# Fitting a helical minibinder to an oxidase domain

An arginine on a loop of the target stands out at this site, because both helices of the starting binder reach it. The target is a pyridoxamine 5'-phosphate oxidase N-terminal domain-containing protein from Micrococcales, and the binder is a 77-residue minibinder. Every structure and outcome here is a computational prediction, with nothing measured at the bench.

Target sequence: MTVPDTLWREIGASPFISLGTYRRNGALVAVPVWVARDGDELVVTSERATGKVKRLRNDGRVTLRPCSRMGAVEPDAITVEATGRIAGPATADARADTALRRKYGFQYRAILGVEALVRRLQRKPGDRVIIRISRTP

Starting binder: LLEKIIEFFEILIEYIKAYEEFMEAAERRRRLRREGGGGITEEEDYEYYDKLERFQSKTMALIDIFAEIIEELAALA

Predicted complex (target, then binder):
Amino acid sequence: MTVPDTLWREIGASPFISLGTYRRNGALVAVPVWVARDGDELVVTSERATGKVKRLRNDGRVTLRPCSRMGAVEPDAITVEATGRIAGPATADARADTALRRKYGFQYRAILGVEALVRRLQRKPGDRVIIRISRTP
Amino acid sequence: LLEKIIEFFEILIEYIKAYEEFMEAAERRRRLRREGGGGITEEEDYEYYDKLERFQSKTMALIDIFAEIIEELAALA
């Protein structure tokens, strides 16, 4: 069953999305993320060393629900099922960077700036990846 | 504006809780590695990454609300 274009656009326009990914035992773990559209896909930026990235490497199924900044989802919220993949380093994905900057503006720059400062103090290189989410055929 | 400042402190409290939970999970993971000869169960490994992920999501929320407050203050100037 293919997600309608209107619903897909609504999901991509939401300020925060509860991104659900699955553990090997089938348990669903959901976290709030920023999301932006790039063509027919949605892009999410994530640090490589997170649970969602680890889970996506084992199982590409995802759920998407609009949520609050803190991840609260209304009881009647629609759940969209889709397929996510690790698309590569964030530094190599200029389209995803542009999409996120356009949507989130200062907030996006602030998070990247704080992360860059912390990484400089710890003398660690940046380690973000882009997750791209497609409708399941 | 005042509602956003109140929300910021509510999120800050959750951020601190998430940080403490992550630090405890990180210390437990380090202890298990020393004692277990590198044999960490998949469930214990998930606990660490899930706590880290939760902490990072609270960090995102905190920065996001802070940035909104700064923009509202700038619009008043």
């Amino acid at each position: 069953m293919t997600v309608p274009d209107t619903l897909w656009r609504e999901i991509g326009a939401s300020p925060f999305i509860s991104l659900g990914t699955y553990r090997r035992n089938g348990a669903l773990v959901a976290v709030p993320v920023w999301v932006a559209r790039d063509g027919d896909e949605l892009v999410v930026t994530s640090e490589r060393a997170t649970g969602k990235v680890k889970r996506l490497r084992n199982d590409g199924r995802v759920t998407l629900r609009p949520c609050s900044r803190m991840g609260a989802v209304e009881p009647d919220a629609i759940t969209v099922e889709a397929t996510g993949r690790i698309a590569g380093p964030a530094t190599a994905d200029a389209r995803a960077d542009t999409a996120l900057r356009r949507k989130y503006g200062f907030q996006y720059r602030a998070i990247l700036g704080v992360e860059a400062l912390v990484r400089r103090l710890q003398r660690k290189p940046g380690d973000r990846v882009i997750i791209r989410i497609s409708r399941t055929p | 504006l005042l509602e956003k400042i109140i929300e910021f402190f509510e999120i800050l409290i959750e951020y601190i809780k998430a940080y403490e939970e992550f630090m405890e999970a990180a210390e437990r993971r380090r202890r298990l590695r020393r004692e277990g000869g590198g044999g960490i169960t998949e469930e214990e490994d998930y606990e660490y990454y899930d706590k880290l992920e939760r902490f990072q999501s609270k960090t995102m929320a905190l920065i996001d609300i802070f940035a909104e407050i700064i923009e509202e203050l700038a619009a008043l100037a």

That arginine is the target's R69. The binder's second helix makes most of the contacts, running from a basic patch on the target (R23, K52, K54, R55), across a nonpolar surface (F16, W34, I111), to target R69 and F106. Each variant is made from, and compared with, the best design so far, called the parent.

## The second helix and its neighbours

Problem: What does A67D do to predicted binding?

Solution: It has no clear effect. Binder A67 rests against target F106 and Q107. The aspartate gains a hydrogen bond to Q107 but gives up F106, and the two changes may roughly cancel. The starting design remains the parent.

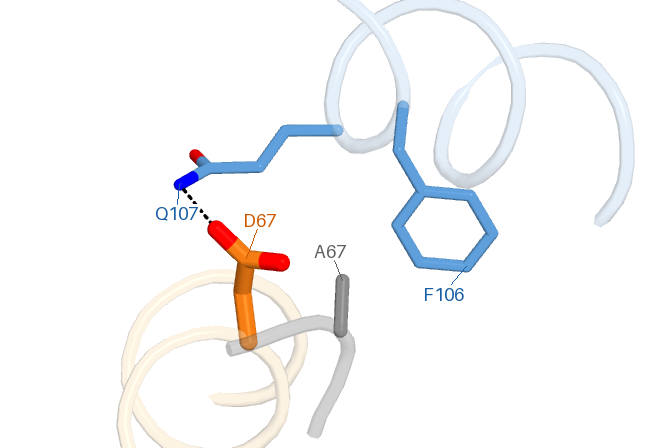
A67D beside target F106 and Q107, with the old side chain in gray, the new one in orange and target residues in blue. The close-ups each come from a single predicted structure, whose polar contacts are dashed; some don't hold up in repeat predictions, and the text doesn't count them.

Problem: E42D, M60L, D64S and I70R together would impair recognition of the target. True?

Solution: Not true; predicted recognition improves, and this variant becomes the parent. Binder R70 reaches target F106, where isoleucine made no lasting contact. S64 replaces a salt bridge to target R69 with a hydrogen bond, L60 keeps nonpolar contact with target F16, W34 and I111, and position 42 loses its salt bridge to target R24. No single edit can take the credit.

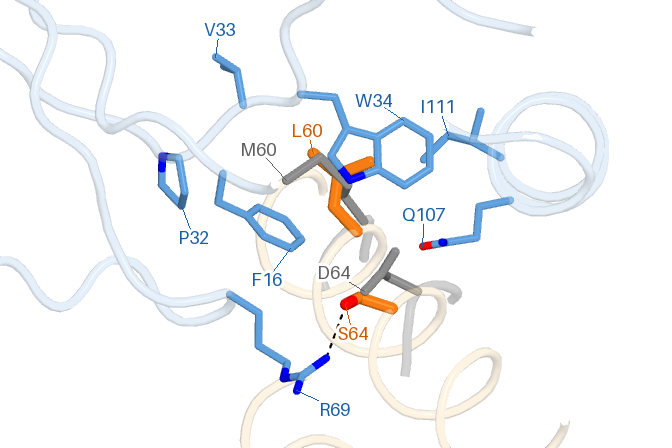
M60L and D64S among target F16, W34, R69 and I111.

Problem: Relative to the parent, is the variant with E53Q, Q56L, I63P and I65T a tighter or a looser binder?

Solution: Far looser, by prediction, and it cannot be placed reliably on the target. In the parent, E53 pairs with target K52 and R55, Q56 hydrogen-bonds to target E47, and both isoleucines touch the target. Losing the charge could be costly, as could a proline that disrupts the helix, but the causes cannot be separated. The parent stays.

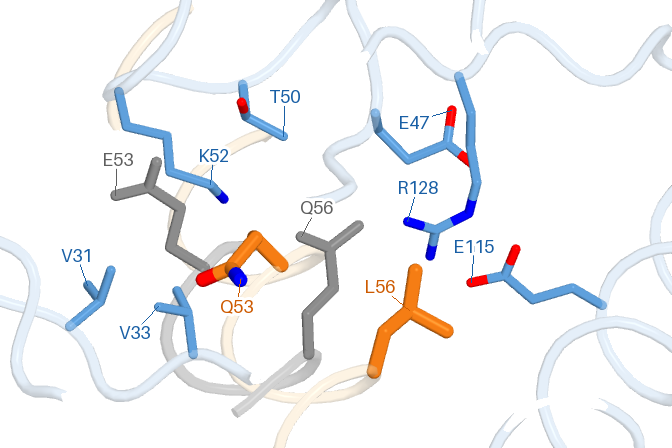
E53Q and Q56L near target V31, E47, K52 and R128.

Problem: How do I11V, D45A and A61G affect binding?

Solution: They impair predicted binding and are dropped. Binder V11 still meets target M70 but loses R69, A45 forfeits the salt bridge to target K54, and G61 only grazes target F16 and R69. All three edits shorten a contacting side chain, and glycine also tends to destabilize helices, so any of them could contribute.

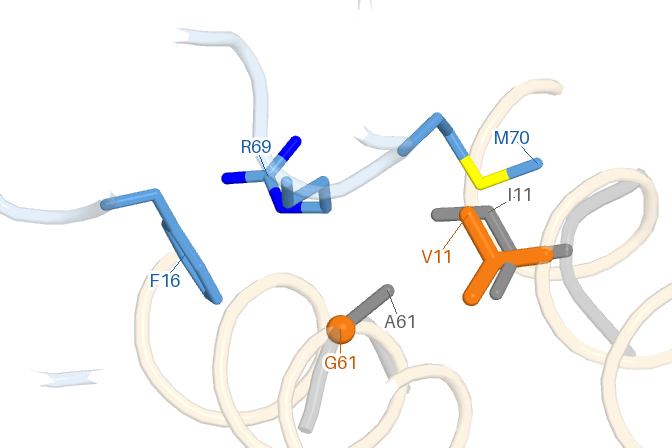
I11V and A61G beside target F16, R69 and M70.

Problem: Is it true that Y46M with S64F would impair recognition?

Solution: True; predicted recognition suffers greatly, and no dependable bound arrangement emerges. The parent's Y46 lies against target R23, while its S64 sits by target F16 and hydrogen-bonds to R69. Phenylalanine cannot make that bond and may be too bulky there, though Y46M could share the blame. Neither edit is kept.

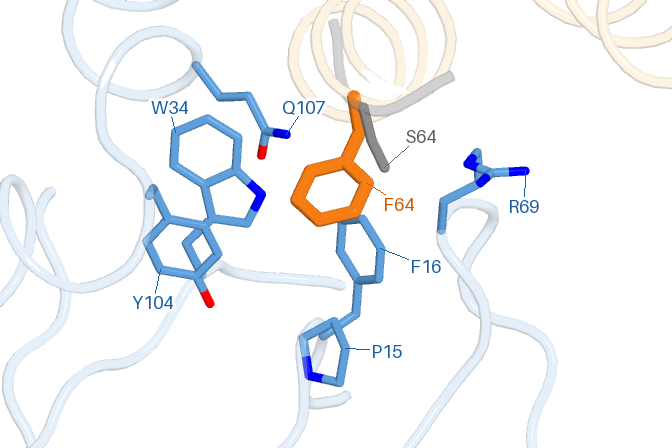
S64F amid target F16, W34, R69 and Y104.

## The interface margins and the basic patch

Problem: Does F66K make a tighter or a looser binder than the parent?

Solution: A looser one is predicted, so F66 stays. Its ring leans on target F106, whereas lysine finds no lasting partner. Binder E53 also loses a hydrogen bond to the backbone of target G51. The contact between the two aromatic rings is probably worth keeping.

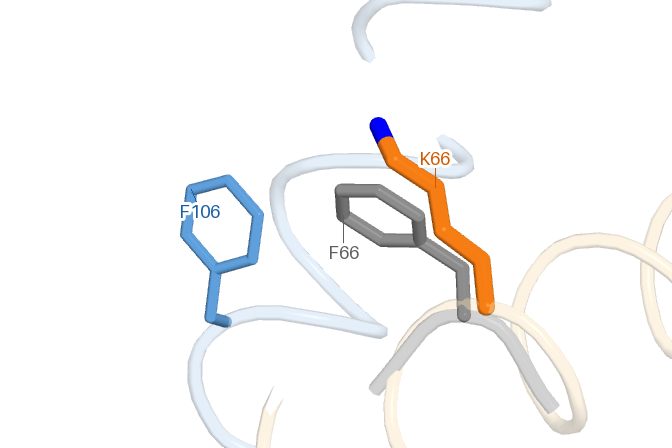
F66K next to target F106.

Problem: What about R29K and binding?

Solution: Essentially no effect is predicted. Neither arginine nor lysine at this first-helix position holds a steady contact with the target, and the positive charge is conserved, which plausibly explains the tie. The parent is unchanged.

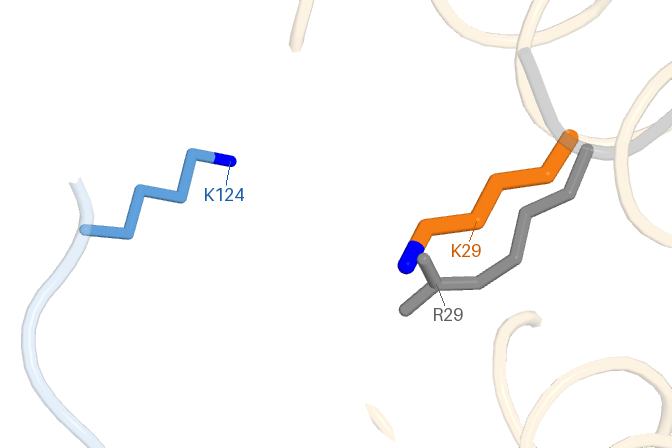
R29K shown with target K124.

Problem: Y48F with S57N would impair recognition. True or false?

Solution: True, and the predicted loss is large, leaving the binder's position uncertain. In the parent, Y48 has no regular target partner, while S57 sits against target P32. Crowding by the larger asparagine is a reasonable suspicion, although the pair does not isolate it. Both edits are set aside.

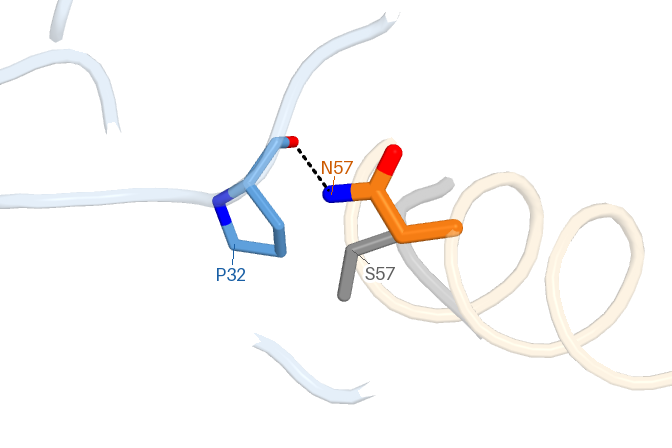
S57N beside target P32.

Problem: Compared with the parent, does the Y46D variant bind more tightly or more loosely?

Solution: More tightly, in the prediction, and it becomes the parent. The tyrosine lies against target R23, whereas the aspartate forms salt bridges with both R23 and K54. Negative charge appears to suit this basic patch well enough to outweigh lost hydrogen bonds to target G51 and E47.

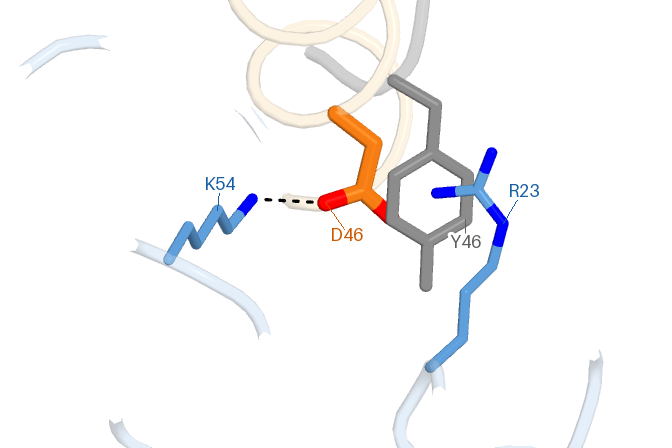
Y46D with target R23 and K54.

## The middle of the binding face

Problem: What does L60N mean for binding?

Solution: It sharply impairs predicted binding, and leucine is retained. Binder L60 nestles against target W34 and I111, which asparagine only brushes. A polar amide probably pays to shed water here while covering the nonpolar surface poorly. A restored hydrogen bond from binder Q56 to target E47 does not compensate.

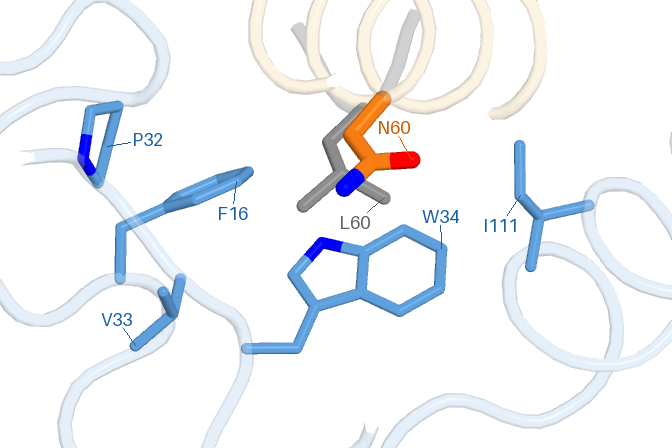
L60N facing target F16, V33, W34 and I111.

Problem: Would I65L impair recognition of the target?

Solution: Yes, predicted recognition is impaired, so I65 stays. Both isomers touch target R69, but with leucine the neighbouring binder S64 no longer packs against that arginine. The different branching may shift the local fit, though the contacts explain little more.

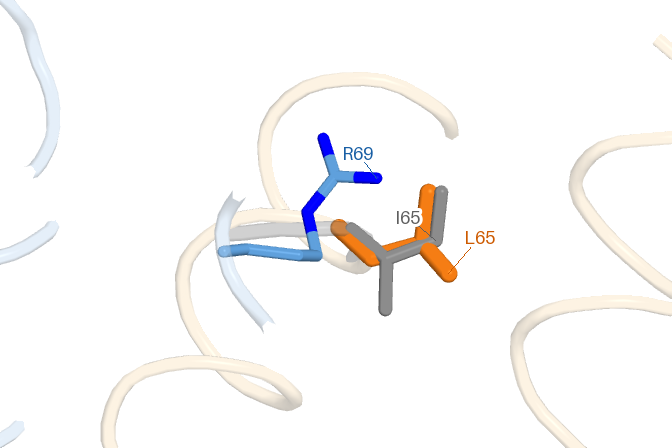
I65L beside target R69.

Problem: Is the variant with E53D and Q56E a tighter or a looser binder than the parent?

Solution: Tighter, as computed, and both edits are carried forward. Binder D53 keeps the salt bridges to target K52 and R55 and hydrogen-bonds to the backbone of G51 as well as K52. Where Q56 simply touched target E47, E56 bonds to its backbone and pairs with target K52 and R128. The added charge looks useful, but the shorter acid at 53 may matter too.

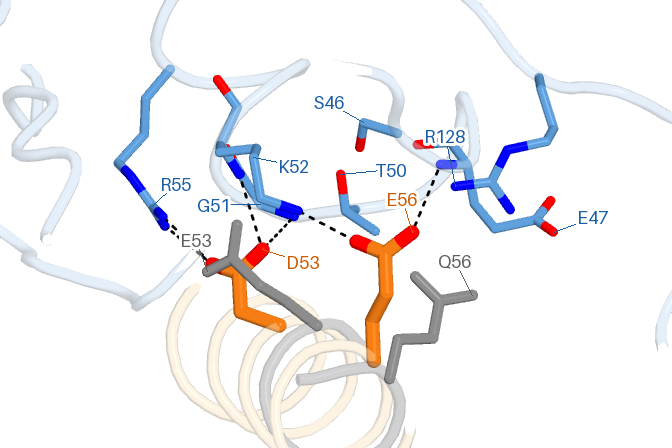
E53D and Q56E among target E47, G51, K52, R55 and R128.

Problem: And the effect of E56D with L60Y on binding?

Solution: Predicted binding is about the same, and the parent stands. The shorter D56 keeps target K52 but loses R128 and the E47 backbone, and binder D53 loses its bridge to K52. Y60 still covers target W34 and I111 and adds a hydrogen bond to R128, which may offset those losses.

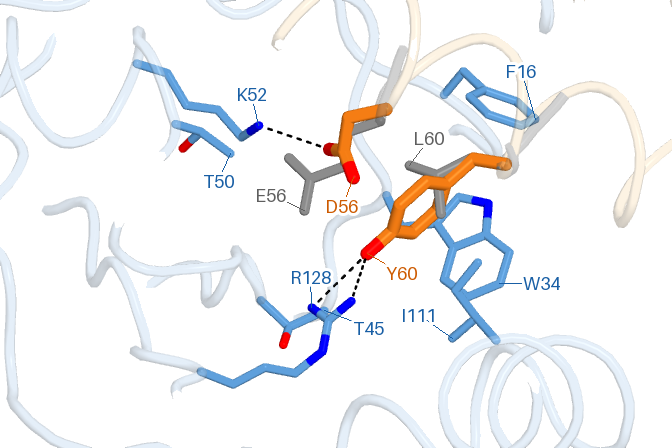
L60Y and E56D near target W34, K52, I111 and R128.

## The flanks of the binding face

Problem: I11T, E14A and E68D would impair recognition. Is that so?

Solution: No; predicted recognition holds steady, and the parent is kept. Binder T11 and A14 only skim target M70, which their predecessors pressed against, and position 11 no longer reaches target R69. D68 preserves the salt bridge to R69. These first-helix contacts seem to have some slack.

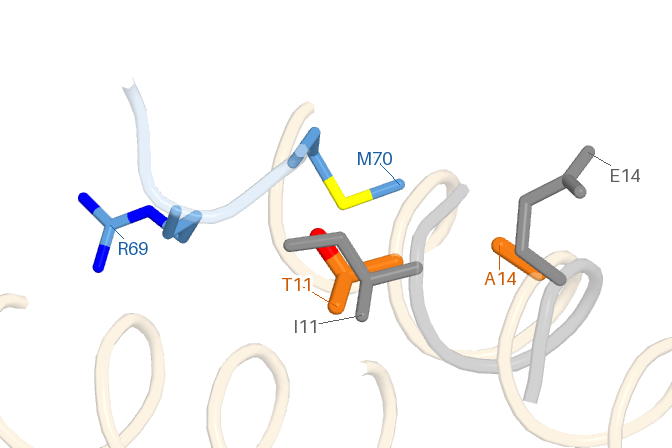
I11T and E14A beside target R69 and M70.

Problem: Do I11Y, D46H and F66L tighten or loosen binding relative to the parent?

Solution: They loosen predicted binding greatly and are discarded. Binder Y11 retains contact with target R69 and M70, although binder E7 loses its salt bridge to R69. H46 touches target R23 without the former salt bridge, and L66 loses target F106. The last two losses echo the single edits at 46 and 66, but their shares here are unknown.

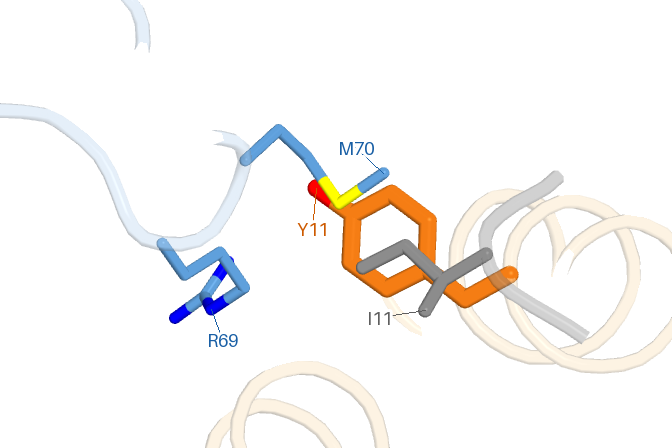
I11Y next to target R69 and M70.

Problem: What happens to binding with D50N and L60F?

Solution: It is predicted to weaken, so neither edit is adopted. Binder D50 pairs with target R23 and R55, while N50 offers only a hydrogen bond to R55. F60 keeps target F16, W34 and I111 but loses V33. Removing a charge from the basic patch is a plausible cause, without ruling out the larger ring.

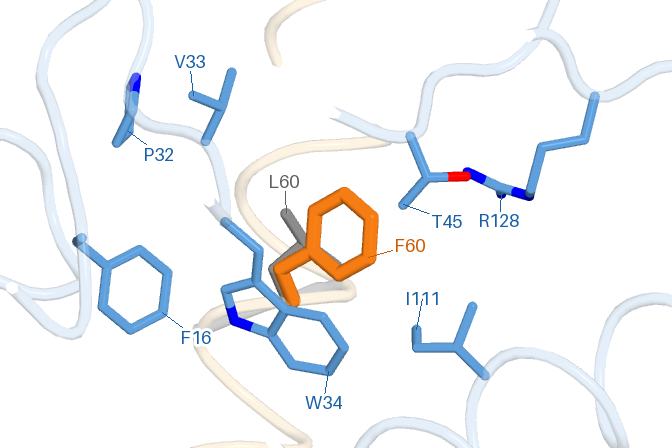
L60F among target F16, V33, W34 and I111.

Problem: Y48F, L52A and A67D would impair recognition of the target. True?

Solution: Not true; recognition is predicted to improve, and this variant becomes the parent. Position 48 still makes no lasting target contact, and A52 keeps target T50 while releasing A49. D67 hydrogen-bonds to target Q107, this time without losing F106, and binder E56 gains packing against target S46 and E47. Since A67D alone was neutral in the starting design, the gain may depend on its companions or on the changed parent.

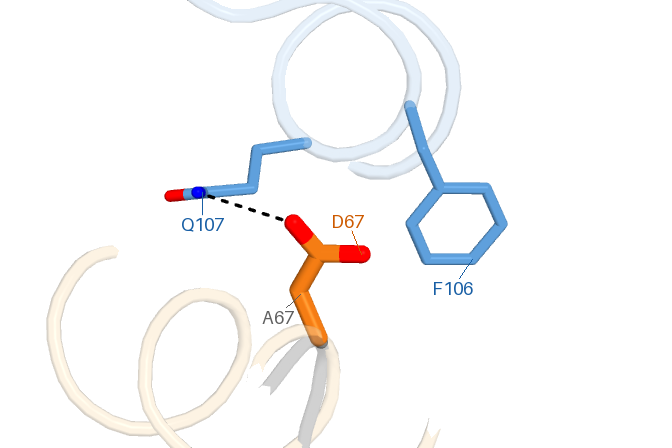
A67D with target F106 and Q107.

## The whole interface

This last parent is the best design overall, with a confidently modelled interface and predicted binding far better than at the start. It carries E42D, Y46D, Y48F, L52A, E53D, Q56E, M60L, D64S, A67D and I70R.

Final binder: LLEKIIEFFEILIEYIKAYEEFMEAAERRRRLRREGGGGITDEEDDEFYDKADRFESKTLALISIFDEIREELAALA

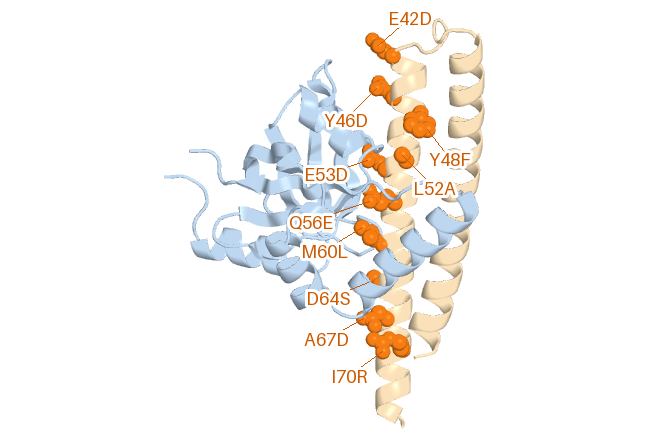
The final complex, with the target in pale blue, the binder in pale orange and side chains that differ from the start as orange spheres.

What, then, does this target want? The predictions favor acidic side chains at binder positions 46, 50, 53 and 56, facing target R23, K52, K54, R55 and R128. The evidence is cleanest for D46, which is tested alone. In the middle, they favor a sizeable, mostly nonpolar residue at 60, such as leucine, against target W34 and I111. Farther along the helix, they favor isoleucine at 65 beside target R69 and phenylalanine at 66 against target F106. Small residues at 57, 61 and 64 (serine, alanine and serine) also seem to fit, though that rests on combined edits.

The predictions argue against a small polar residue at 60, lysine at 66 and even leucine at 65. Less directly, they discourage neutralizing the acids that face the basic patch, adding bulk at 57 or 64, and putting proline or glycine into the binding helix.